Researcher: The target is a CheW-like domain-containing protein from Gammaproteobacteria.

Target sequence: MSEADILPSTTVRSQLIPLADMRLLLPTTCIAEIIDWQEAEAVDDAPAWWLGMLEWRGLRIPLLSFEAANGRAHGEVSRRGRIAVLNGIGGDPDLPFYALQLQGIPHLILVDQANIDTIAEAEESLPLVLESAMLQEQEVLIPDQDKLEALLKSTGITVSKLDEPSPGT

Starting nanobody, numbered sequentially: QVQLVESGGGLVQAEGSLRLSCLVSGDIFSISTMGWYRQAPGKQREFVARINAYGLTRYADSVRGRFTISKDNSKKTLYLQMGSLQPEDTAVYYCRLGSSSDYWGQGTQVTVSS

Predicted structure:
């Protein structure tokens, strides 16, 4: 067995992300930006988890409720809640980014094998959760970004560039 | 664009050991859940092991205690150390990136003779 196979655990810079009655754990590198609340442009006939579209860095990107995408009621959107813009990981050129509505302010936390343990397989009632873990005596959910992105793709959601600035101003 | 290339398969005697490697191209290696699956002739592809971005591992009951999954982020390489091999471990072994994506390697044959 090579030294690479038995190396000590690596510290992962992560964000502890407050949602309604749950906390997500994501590596910081999965997050393109944490931004202040922004009113989303509504989308006609959108499923409950698709809160609308945001303007972000010259793009129109989807805003989602992770709770509702898992079949849960989402909390009321707080204007003091942040929004996490995530990097797409599936390689879909039409979905380079998407955003989650948060219910508070994320916290940076350093994760390694000494402070995290698996506590259960992902439950059927939470289809977009890869696993539950215990992190420093608090329960966190590790989201399944692949399944989340597959849901977005099957719904037909795409990211587009905003039009050039309008000349009328 | 992601590519996965397995290596390390071959013929081994029962009770022997083998290490599989999966070299992954792409920047998402370190943040992705990765896994090994296998398919014996005439059977469905089955889960063997997975490891997430935090190093948390899961194993199929049939391999627990005998197989070890690991990864080296600096080399973008996923490993499966297989010990105490038995003839029923004979299969094509596949590397997978993600939990529901279609990013699979081409597979590497492992044959365990008695």

Modeller: All structures and effects on binding discussed here come from computer prediction, not laboratory measurement.

Researcher: The first design combines L56W in the binder's CDR2 with S100F in CDR3. L56 rests against target I116 and D117, while S100 touches target K147 and hydrogen-bonds to its backbone. Where does it stand against the start?

Modeller: Far behind in predicted binding. W56 reaches target I116, A133 and I142, and F100 meets D146, K147 and A150 without the hydrogen bond. The binder shifts, perhaps to accommodate the bulk, though either ring could be responsible.

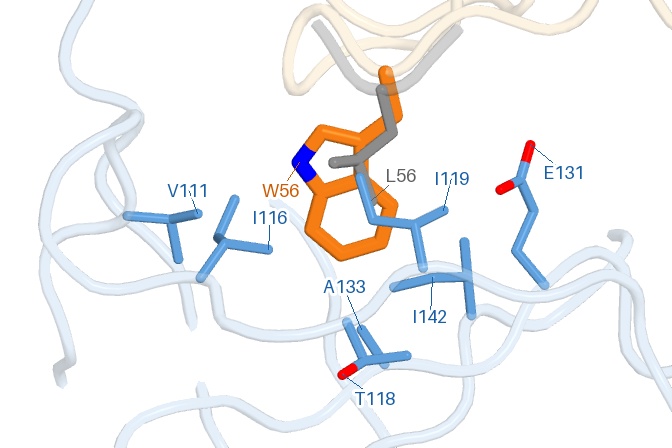
L56W near target I116, A133 and I142, with the old side chain gray, the new one orange and target residues blue. Dashes in these pictures mark polar contacts in a single prediction; the description keeps to bonds found in a majority of the models.

Researcher: Next is N52H in CDR2, where the asparagine hydrogen-bonds to target E131. Gain, loss or neutral?

Modeller: A predicted loss. Histidine lies against target L130, E131 and I142 but drops the hydrogen bond, and binder L56 and S100 lose some packing. The ring may fit less well than the smaller amide.

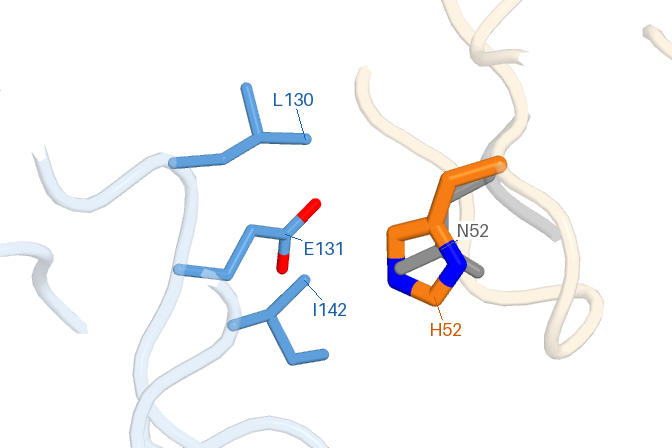
N52H with target L130, E131 and I142.

Researcher: Binder S99 hydrogen-bonds to target D144 and, through the backbone, to D146. Does S99Y push affinity up or down?

Modeller: Down, in the prediction. Tyrosine contacts target I89, Q145 and D146 and keeps the backbone bond, but gives up the bond to D144. Binder S100 and Y103 also lose their bonds to target K147 and G90, suggesting that the ring displaces CDR3.

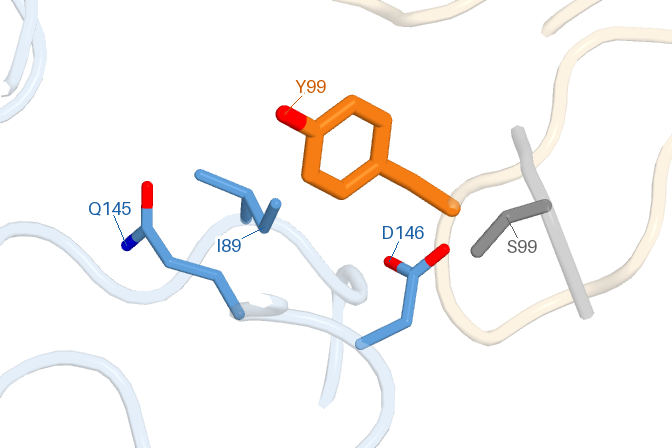
S99Y with target I89, Q145 and D146, the old binder overlaid on the new pose.

Researcher: N52A and S100T replace the binder's hydrogen-bond partners for target E131 and K147. Is that favourable?

Modeller: No, it is predicted to be highly unfavourable. No reliable bound arrangement emerges, so there are no new contacts to interpret. Alanine cannot make the asparagine's bond, but the two mutations' effects are inseparable.

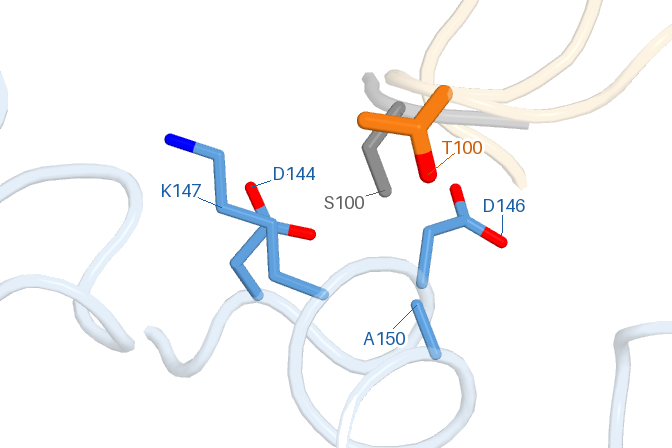
S100T with target D144, D146, K147 and A150.

Researcher: Binder I28, in CDR1, touches target I89, and L56 lies by I116 and D117. Is the target held less tightly after I28M with L56Y?

Modeller: Yes, far less tightly, by prediction, and the binder's placement is uncertain. This is another design with a large ring at 56, which hints at crowding, but methionine may contribute.

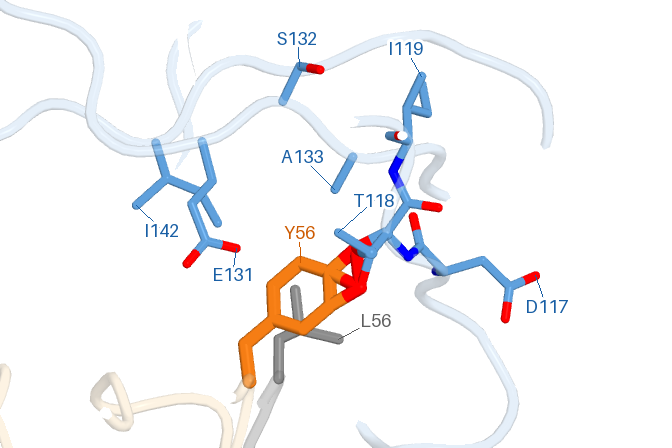
L56Y with target D117, T118, E131, A133 and I142.

Researcher: Where does S100P alone stand against the parent, still the starting design, whose serine bonds to the backbone of target K147?

Modeller: Far behind, as modelled, with no dependable docking. Proline lacks a backbone NH and restricts the chain's shape, so it may distort CDR3.

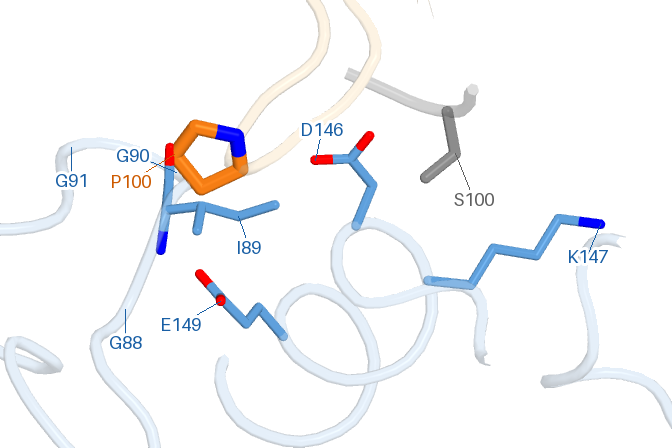
S100P overlaid on the earlier design's pose, with target I89, G90, D146 and K147.

Researcher: Binder Y54, in CDR2, sits among target V12, L25, P27, V111 and I142. Is Y54S a gain or a loss?

Modeller: A large predicted loss, and the complex has no convincing geometry. Those target residues form a hydrophobic patch, which a small polar serine would probably leave uncovered.

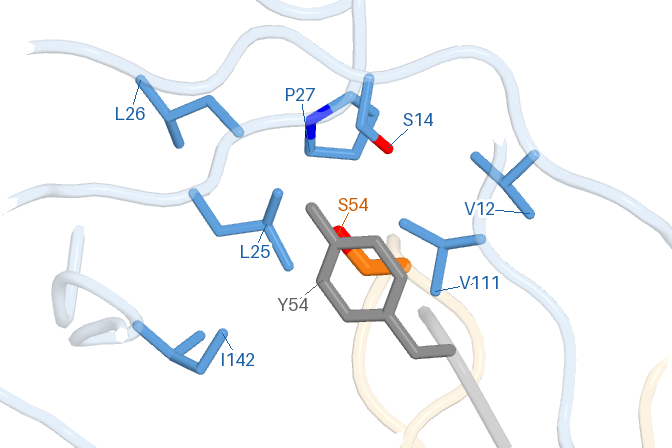
Y54S with target V12, L25, P27, V111 and I142.

Researcher: Y54F replaces the same tyrosine on that patch. Does affinity go up or down?

Modeller: Up, in the prediction, so this becomes the parent. Phenylalanine keeps the tyrosine's contacts and adds target L26, although binder S100 loses its packing against target K147. The patch seems to suit the ring better without a hydroxyl, which is costly to bury without a partner.

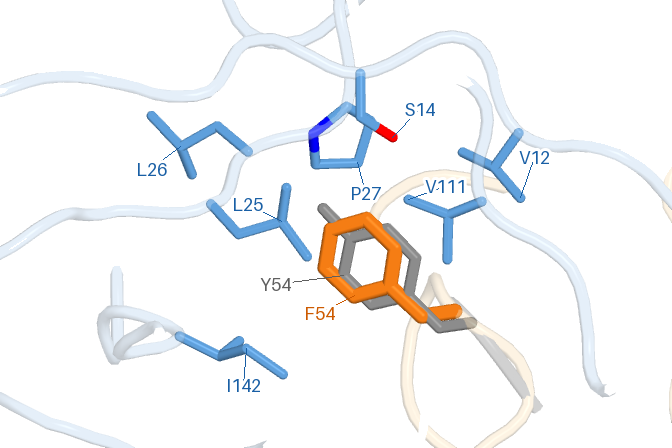
Y54F with target V12, L25, L26, P27, V111 and I142.

Researcher: Now I28T and S32R, both in CDR1. I28 touches target I89, while S32 has no consistent contact. Is the pair favourable?

Modeller: Yes, it is predicted to be favourable, and both mutations carry forward. T28 only grazes target I89, but R32 lies along it, hydrogen-bonds to its backbone and forms a salt bridge with D146. Binder R50 also gains contact with target L130. Arginine's reach and charge plausibly help, though neither mutation appears alone.

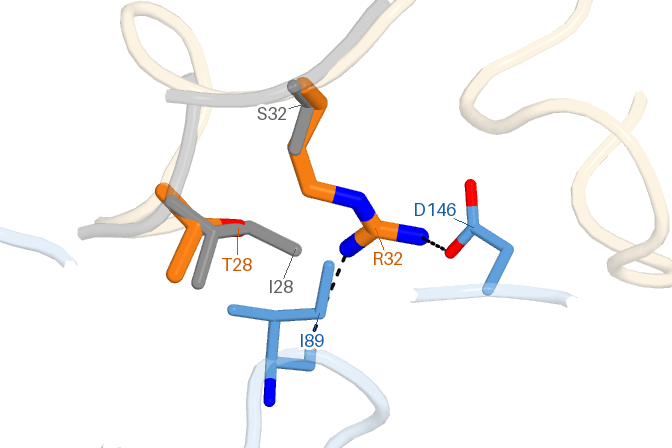
S32R and I28T with target I89 and D146.

Researcher: In this parent, L56 contacts target I116, D117 and E131. Is binding less tight after L56F?

Modeller: Yes, it is expected to be weaker. Phenylalanine trades target D117 for T118, A133 and I142, while binder R50 moves from target L130 to E121. The ring may be pushing its neighbours aside, so touching more residues need not mean fitting better.

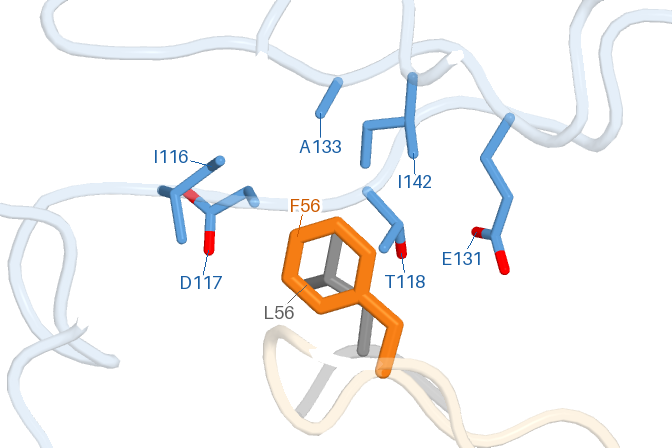
L56F with target I116, D117, T118, E131, A133 and I142.

Researcher: F54I and L56V change both the ring on the hydrophobic patch and the leucine beside target I116. Where does that design stand?

Modeller: Far behind the parent in predicted binding. I54 loses target V12 and I142, and V56 trades D117 and E131 for T118 and I142. Binder N52 and Y103 lose hydrogen bonds too. These smaller, branched side chains may fill the space poorly, but their separate effects are unknown.

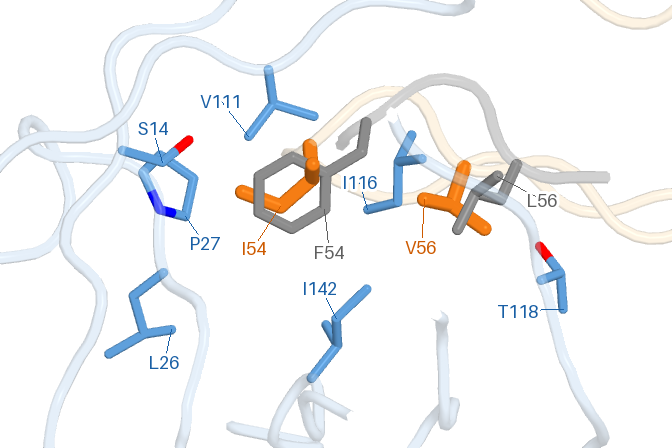
F54I and L56V with target L26, P27, V111, I116, T118 and I142.

Researcher: Binder S99 bonds to target D144 and D146, and S100 to the backbone of K147. Is S99T with S100A a gain or a loss?

Modeller: A predicted gain, making it the parent. T99 keeps the hydrogen bond to target D144 and adds packing there, while A100 nestles against D146 and K147. The serines' other bonds go, as does binder N52's bond to target E131. A snug fit of small side chains may outweigh those losses, though neither mutation can take sole credit.

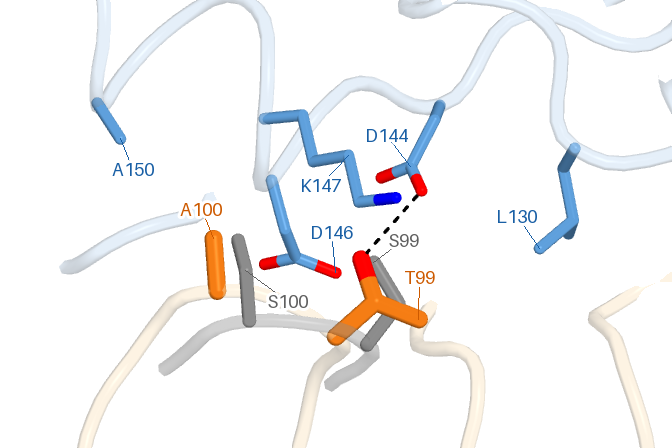
S99T and S100A with target D144, D146 and K147.

Researcher: Binder R32 engages target I89 and D146, and T99 bonds to D144. Do R32L and T99P together move affinity up or down?

Modeller: Sharply down, as computed. L32 retains only the packing against target I89, and P99 merely brushes K147. Losing polar links to both aspartates is a likely cause, and proline may also bend the loop.

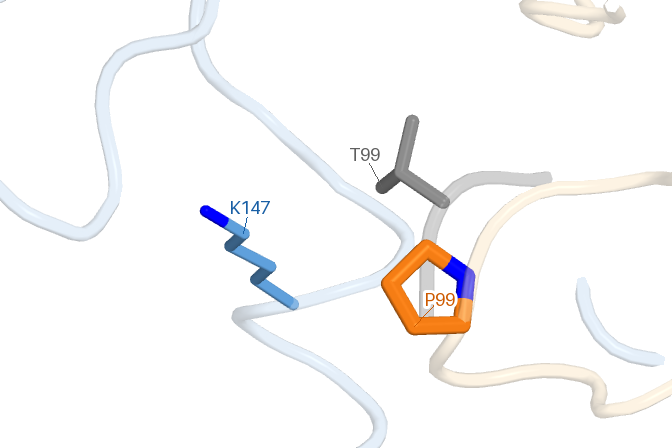
T99P with target K147, the old binder overlaid on the new pose.

Researcher: Binder R58 lies against target E121 and forms a salt bridge with E131, while G98 in CDR3 just skims D146. Is R58K with G98Y favourable?

Modeller: No, it is predicted to be strongly unfavourable. K58 pairs with target E121 instead, and Y98 still hardly reaches D146. Binder T33 and R50 both lose target L130. That may matter, but the contacts don't reveal which mutation causes it.

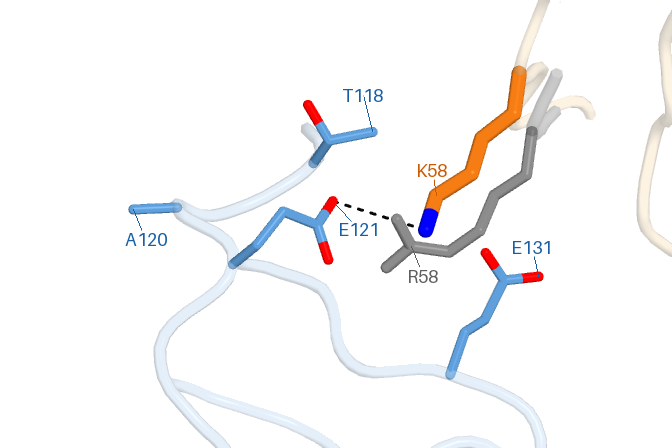
R58K with target T118, A120, E121 and E131.

Researcher: Binder A53 lightly touches target V12 and P27, next to F54 on the hydrophobic patch. Is the target held less tightly with A53Y and F54M?

Modeller: Yes, less tightly in the prediction. Y53 contacts target L26, P27 and I142 and hydrogen-bonds to the backbone of P143, while M54 touches the same residues as phenylalanine. The contacts don't explain the decline.

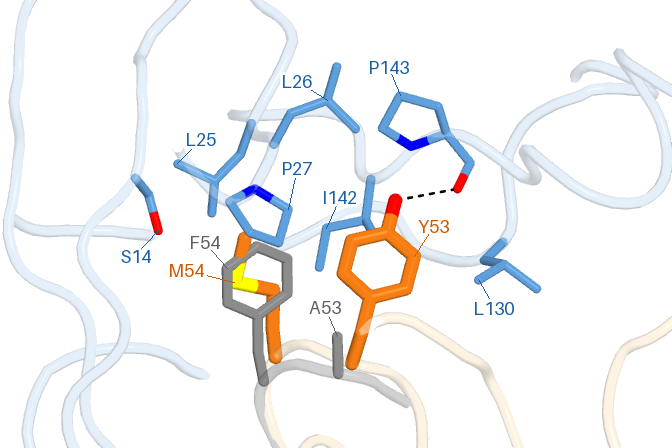
F54M and A53Y with target L25, L26, P27, I142 and P143.

Researcher: Which design is best overall?

Modeller: The one carrying I28T, S32R, Y54F, S99T and S100A. It is predicted to bind far better than the start, with a confidently modelled interface.

Final sequence: QVQLVESGGGLVQAEGSLRLSCLVSGDTFSIRTMGWYRQAPGKQREFVARINAFGLTRYADSVRGRFTISKDNSKKTLYLQMGSLQPEDTAVYYCRLGTASDYWGQGTQVTVSS

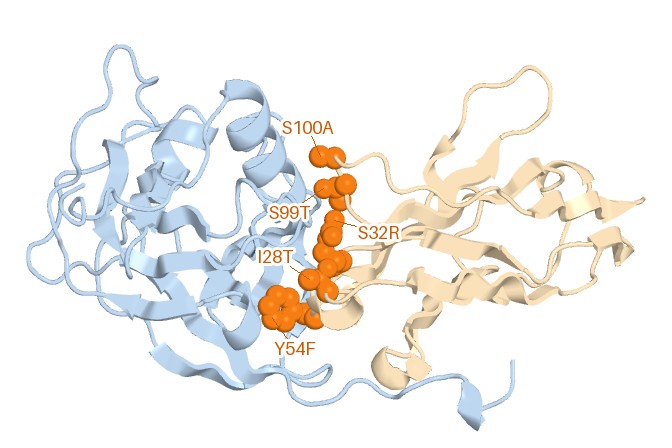
The final complex, with the target pale blue, the binder pale orange and side chains that differ from the start as orange spheres.

Researcher: What does this target want from a binder?

Modeller: The predictions favour a nonpolar ring, phenylalanine, at binder position 54, covering target V12, L25, L26, P27, V111 and I142. Nearby, they prefer a medium-sized leucine at 56 against target I116 and D117.

Around that core, the favoured design sets arginines against acidic residues: binder R32 at target D146, and R50 and R58 at E131. In CDR3 it uses small side chains, with T99 hydrogen-bonding to target D144 and A100 against D146 and K147. Binder I31 on target P27, C30 and I89, T33 on L130, and Y103 bonding to the backbone of G90 complete the interface, though those positions are never varied.

The predictions argue against serine at 54, histidine at 52, phenylalanine at 56, tyrosine at 99 and proline at 100. Larger rings at 56, a ring at 100, proline at 99 and replacing R32 or R58 also look risky, but that evidence comes only from paired mutations.